Designing a nanobody against FliW

The target is flagellar assembly factor FliW from Mesoaciditogaceae: MIFETKIGSYDIKEESIFKFAEGIPGFENLKRFAVLSRADTEPIKWFVSLEDKNVALPIIDPWLIFKDYSFTLNEEMLKRIENPKRENVLIFCVIDLHRPNVTVNLMAPIVINIEKGIGSQIIVEGTKYTSRHSVKV

The starting nanobody, numbered sequentially rather than by an antibody scheme, is: QVQLVESGGGLVQAGGSLRLSCGASGTTFSFNVLGWYRQASGKQRELVASITIDGSTEYADSVKGRFTISRDNAKNTVYLQMNSLKPEDTAVYYCKAILLLRGVKLVYWGQGTQVTVSS

However plausible, the structures and binding effects described here are predictions, not measurements.

Which direction does predicted binding move when the starting nanobody receives L101F, R102K and V104S? Sharply downward. In the original CDR3 loop, L101 rests against target R86 and V89, R102 forms a salt bridge with target D61, and V104 nestles among target W63, F71, L73 and I91. The candidate cannot be placed reliably on FliW. A polar serine plausibly suits that hydrophobic patch poorly, but the three replacements cannot be judged separately.

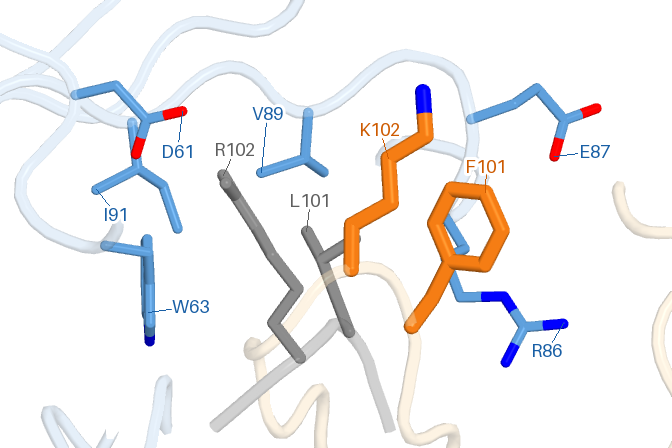
R102K and L101F are overlaid on the earlier pose, with old side chains gray, new ones orange, and target residues including D61, W63 and R86 blue. Dashes in these pictures mark polar contacts in a single prediction; the description keeps to bonds found in a majority of the models.

How does L106F affect the binder's recognition of the target? Predicted recognition suffers badly. L106, in CDR3, fits against target L73, L78 and R86, whereas phenylalanine yields no dependable bound structure. Both are hydrophobic, so the larger, rigid ring may be the problem.

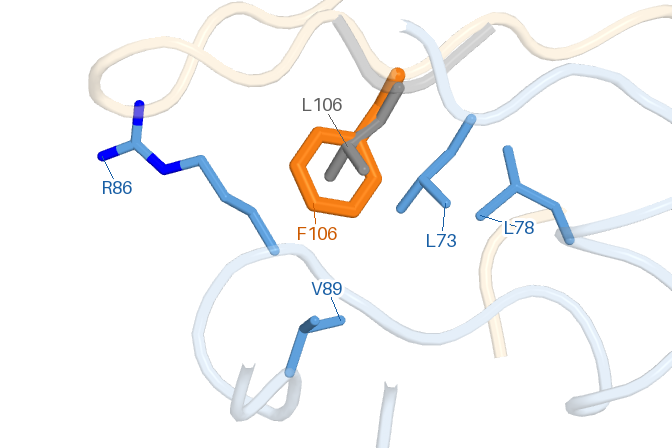
L106F is shown with target L73, L78, R86 and V89.

What is the binding verdict on N32Q with L101D? Unfavorable: much weaker predicted binding. N32 in CDR1 only grazes target R86, while binder L101 lies against R86 and V89. Aspartate could attract the arginine but gives up nonpolar surface. No convincing complex emerges, and either replacement could be responsible.

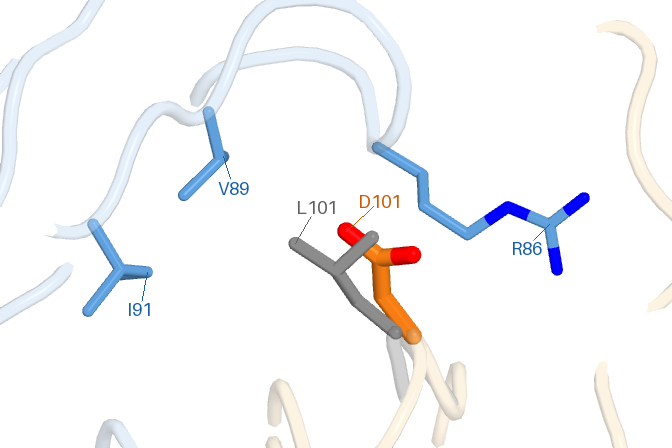
L101D is shown with target R86, V89 and I91.

What does V107E do to predicted affinity? It raises it, and this candidate becomes the best design so far. This CDR3 position keeps its backbone hydrogen bond with target L73, and the longer glutamate also reaches target T72. Framework residue R45 of the binder gains a salt bridge with target E75, so part of the benefit may be indirect.

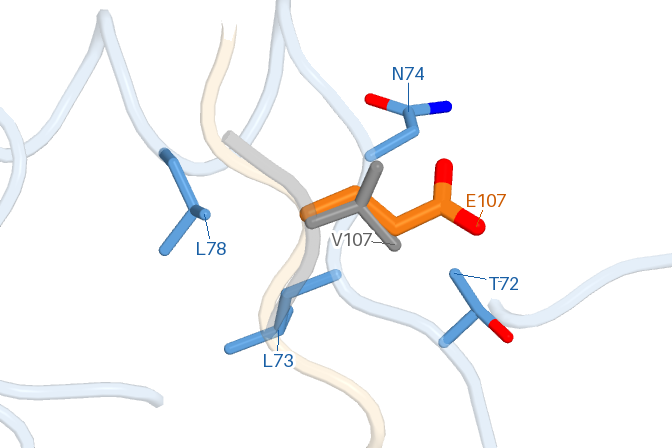
V107E is shown with target T72, L73, N74 and L78.

Does adding V33D and L101E leave binding intact? No, it impairs predicted binding, and the pair is dropped. Position 33 in CDR1 makes no lasting target contact in either form. Binder E101 forms a salt bridge with target R86 but lacks leucine's contact with target V89, which may be a poor trade.

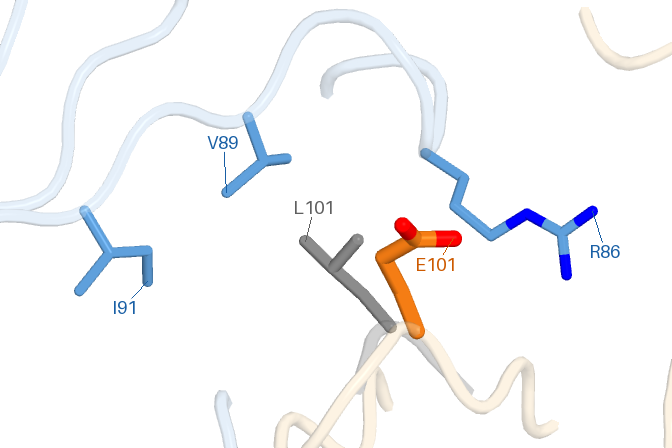
L101E is shown with target R86, V89 and I91.

Is it correct that a candidate with L99Y, L101N and Y108L outperforms the best design so far? No, it is predicted to fall far short. Beforehand, binder L99 brushes target R86, L101 contacts target R86 and V89, and Y108 lies against target L78 and N83 while hydrogen bonding to the backbone of P84. Leucine cannot supply tyrosine's hydroxyl, but with three CDR3 changes and no reliable placement, the cause stays open.

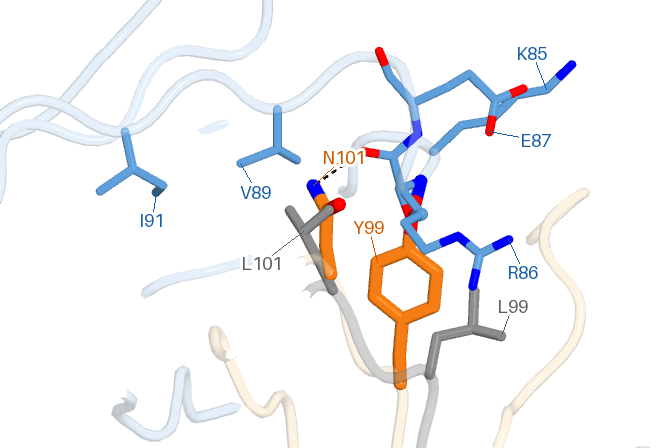
L101N and L99Y are shown with target residues including K85, R86 and V89.

Which way does predicted binding move with L101E alone? Steeply downward. The glutamate again pairs with target R86 and gives up target V89, while binder L106 loses its contact with R86. In this setting, the salt bridge apparently cannot repay the lost packing.

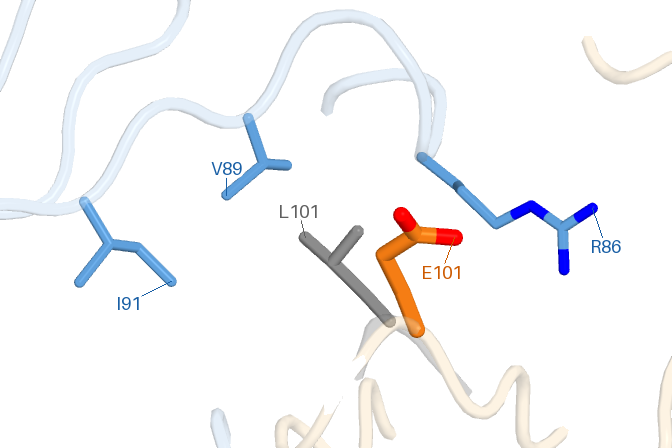
L101E appears beside target R86, V89 and I91.

What happens to recognition with L106R? It is predicted to suffer greatly. The leucine that meets target L73, L78 and R86 becomes a long, positive side chain, and no trustworthy complex results. A charge beside two leucines and another arginine is probably unwelcome.

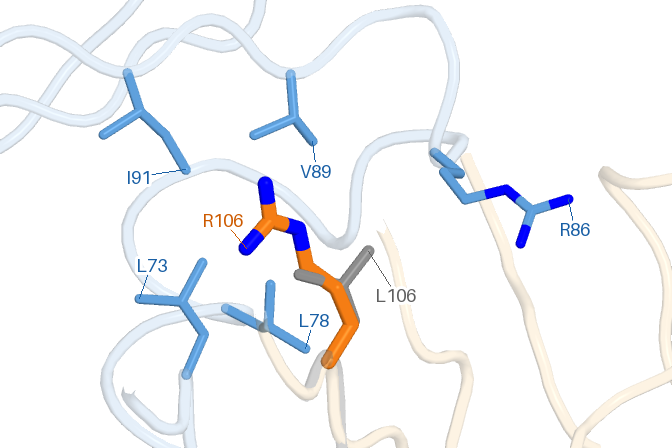
L106R is overlaid on the earlier pose, near target L73, L78 and R86.

What is the verdict on I53R, L100I and L101E together? Favorable: stronger predicted binding, so all three are carried forward with E107. Position 53 in CDR2 has no stable target contact before or after. In CDR3, position 100 loses its backbone hydrogen bond to target R86, and both E101 and R102 now make one. Binder R102 leaves target D61 and W63 to sit near R86 despite their like charges. Binder F29 also loses contact with R86, while binder V2 gains target K85. The loop seems to rearrange around R86, which may explain why glutamate is now tolerated, but no single replacement can take the credit.

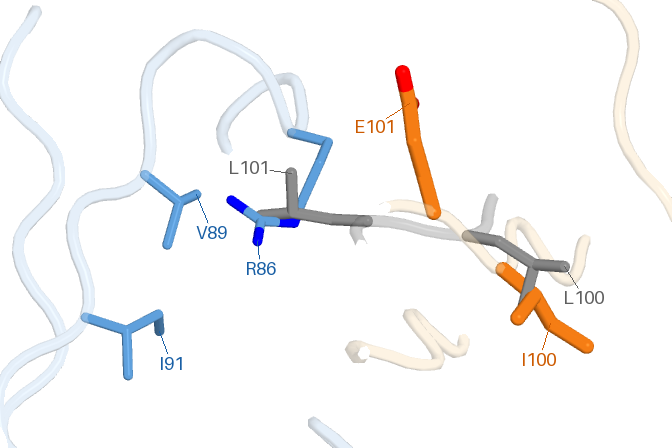
L101E and L100I are shown with target R86, V89 and I91.

What does the reversal E107V do to predicted affinity? It lowers it substantially. The backbone bond with target L73 survives, but the contact with target T72 disappears, as does the salt bridge from binder R45 to target E75. These are the very contacts that arrived with glutamate, which strengthens the case that they matter.

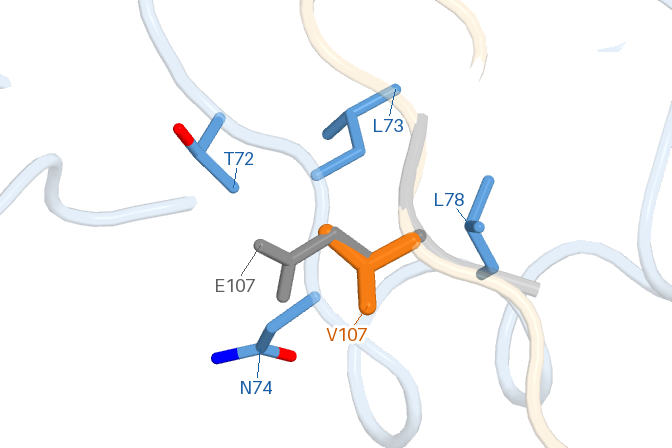
E107V is shown with target T72, L73, N74 and L78.

Does Y108F leave binding intact? No, it severely impairs predicted binding. Binder Y108 leans on target L78 and hydrogen bonds to the backbone of target P84. Phenylalanine lacks only the hydroxyl, yet the candidate has no reliable bound position, suggesting that this hydrogen bond is an important anchor.

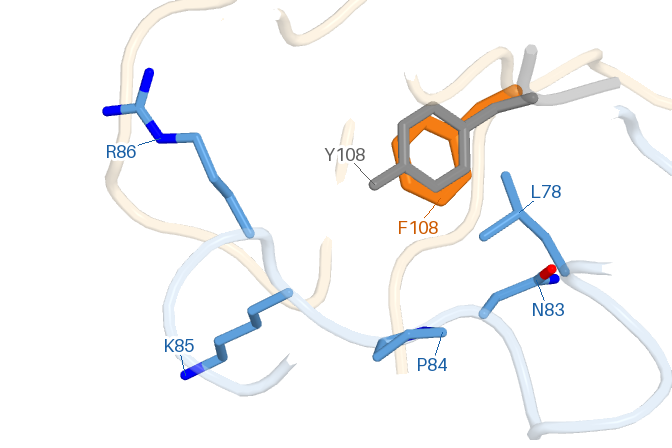
Y108F is shown with target residues including L78, N83 and P84.

Is it correct that E101G with Y108H beats the best design so far? No, it is predicted to underperform by a wide margin. Glycine loses the backbone bond to target R86 and hardly meets that residue, while histidine keeps target L78 but loses the bond to P84. Binder V2 also loses contacts with target N83 and K85, and binder R45 its salt bridge. A more flexible loop and a shorter ring could both contribute.

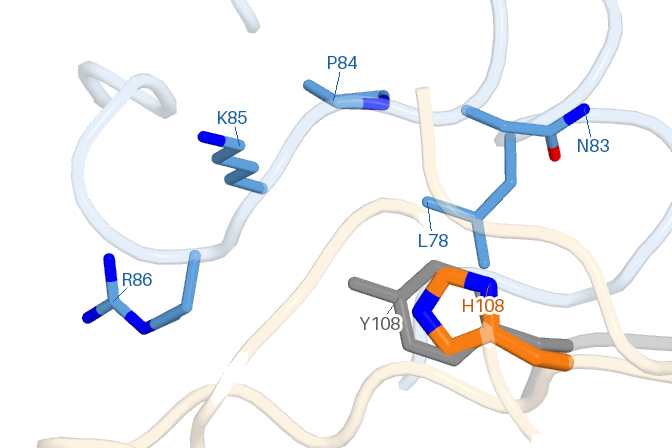
Y108H is shown with target residues including L78, N83 and P84.

Which direction does predicted binding take with R102H and K105Y? Far downward. Binder Y105 preserves lysine's backbone bonds with target F71 and L73 and its contact with T72. Binder H102, however, bonds to target W63 instead of R86, and R86 also loses its hydrogen bond with binder E101 and its packing with V104. The contacts point toward position 102, although the pair does not isolate it.

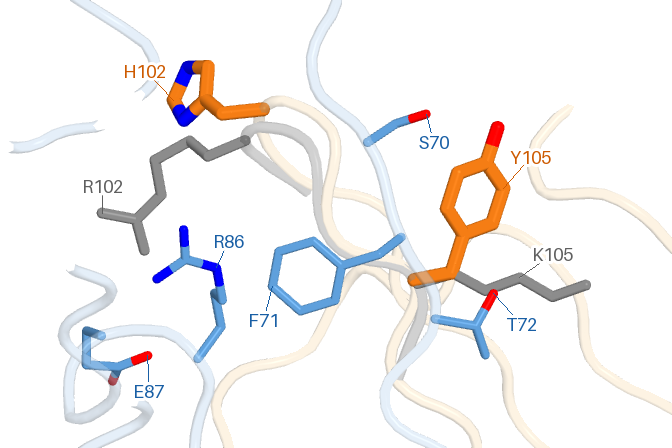
K105Y and R102H are shown with target residues including F71, T72 and R86.

How do T28S and V33D affect recognition? Predicted recognition improves, and both join the best design so far. Neither CDR1 position holds a steady contact with FliW before or after, and binder Q1 loses its contact with target E82. The contacts do not explain this gain.

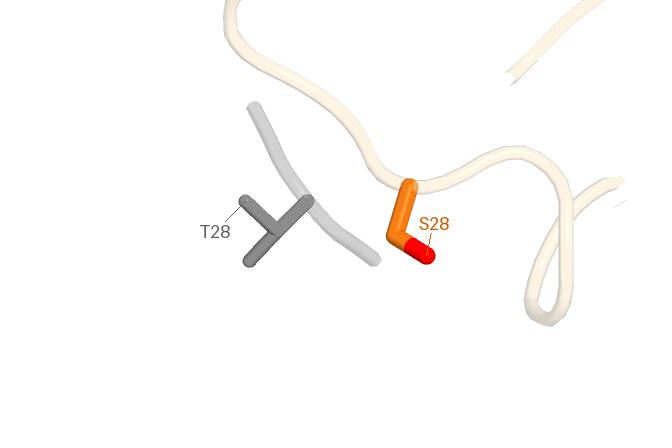
T28S is shown with the old binder overlaid on the new pose and no target residue close enough to draw.

What is the verdict on V104A, L106M and E107M? Unfavorable: far weaker predicted binding. Binder V104 touches target W63, F71, L73 and R86, whereas alanine reaches only F71. Binder M106 keeps target L78 but swaps R86 for L73, and M107 retains glutamate's direct contacts. Binder E101 and R102 lose their backbone bonds to R86, with R102 returning to target D61 and W63. An underfilled hydrophobic patch and a looser hold on R86 are both plausible causes.

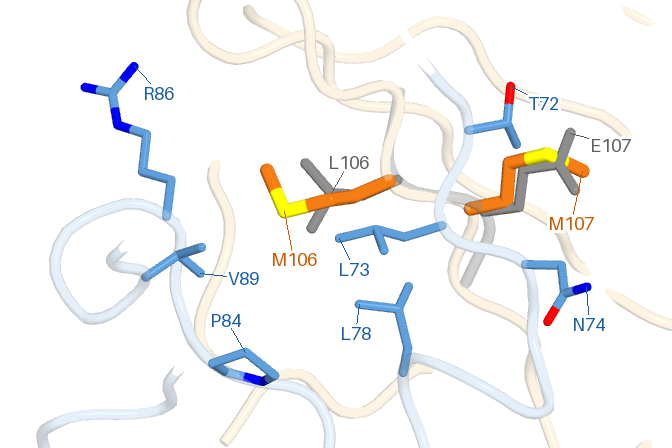
E107M and L106M are shown with target residues including T72, L73, L78 and R86.

What does L99N do to predicted affinity? It lowers it greatly. Either side chain only skims target R86, yet binder E101 and R102 lose their backbone bonds to that arginine, even as V104 gains target I91. Leucine may therefore support the shape of CDR3 in a way that polar asparagine cannot.

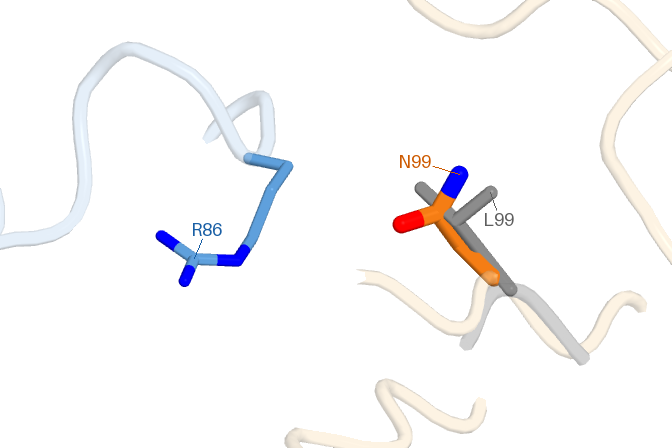
L99N is shown with target R86.

Does V104Q leave binding intact? No, predicted binding is heavily impaired. Valine sits among target W63, F71, L73 and R86, and with glutamine no credible complex is found. This largely hydrophobic site probably has trouble accommodating a longer side chain whose amide needs hydrogen bond partners.

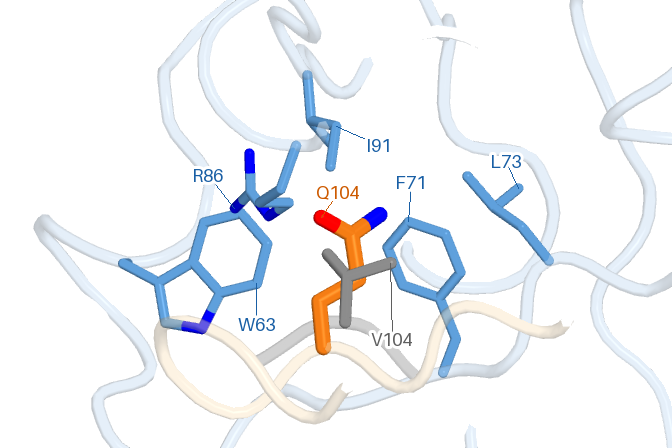
V104Q is overlaid on the earlier pose, among target W63, F71, L73, R86 and I91.

Is it correct that R102E with E107I outperforms the best design so far? No, it is predicted to do far worse. Binder R102 lies against target R86 and bonds to it through the backbone, while binder E107 engages target T72 and L73. Glutamate at 102 would remove the like-charge pairing, but the candidate cannot be placed with confidence. The earlier result with valine at 107 suggests that losing E107 could be costly in itself, so the charge reversal cannot be judged alone.

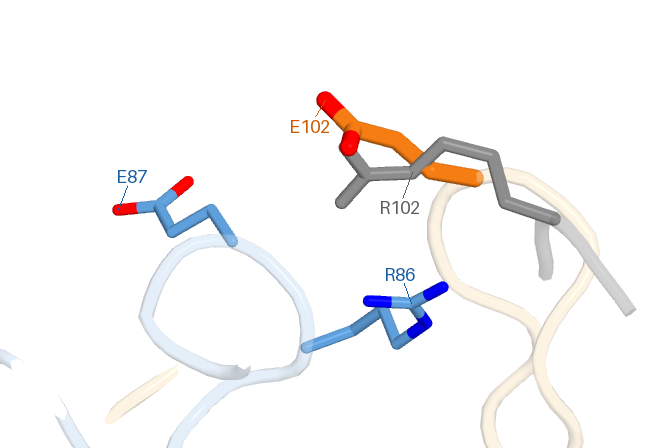
R102E is overlaid on the earlier pose, beside target R86 and E87.

The best design overall carries T28S, V33D, I53R, L100I, L101E and V107E. It is predicted to bind far better than the starting nanobody, and its interface is modelled with confidence.

Its sequence is: QVQLVESGGGLVQAGGSLRLSCGASGTSFSFNDLGWYRQASGKQRELVASITRDGSTEYADSVKGRFTISRDNAKNTVYLQMNSLKPEDTAVYYCKAILIERGVKLEYWGQGTQVTVSS

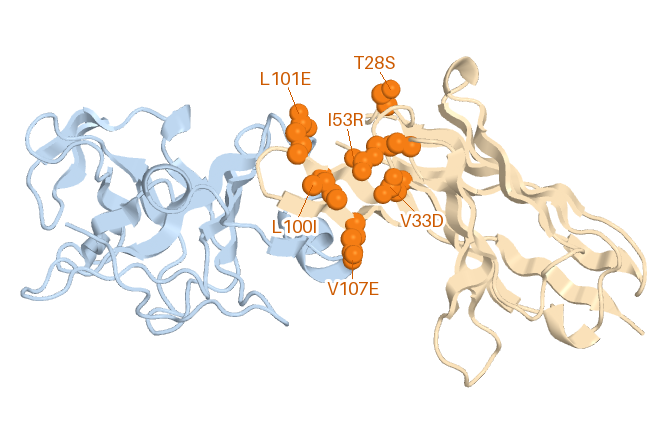
The whole final complex shows the target in pale blue, the binder in pale orange, and side chains that differ from the start as orange spheres.

The predictions favor a CDR3 that pairs its backbone with the target's F71 to L73 strand through binder G103, K105 and E107. Along that stretch they favor compact, nonpolar valine at 104, leucine at 106, glutamate at 107, and tyrosine at 108, whose hydroxyl can reach the backbone of target P84. The binder's framework adds support, with Q1 and V2 at target N83, and R45 and W109 at target E75.

Around target R86, the predictions favor backbone hydrogen bonds from binder E101 and R102, apparently supported by L99. Glutamate at 101 appears in an improved design only alongside I53R and L100I, so a nearby opposite charge is not reason enough to add an acid. The changes to avoid, on these predictions, are polar side chains at 104, an aromatic ring or positive charge at 106, nonpolar replacements at 107, loss of the hydroxyl at 108, and asparagine at 99.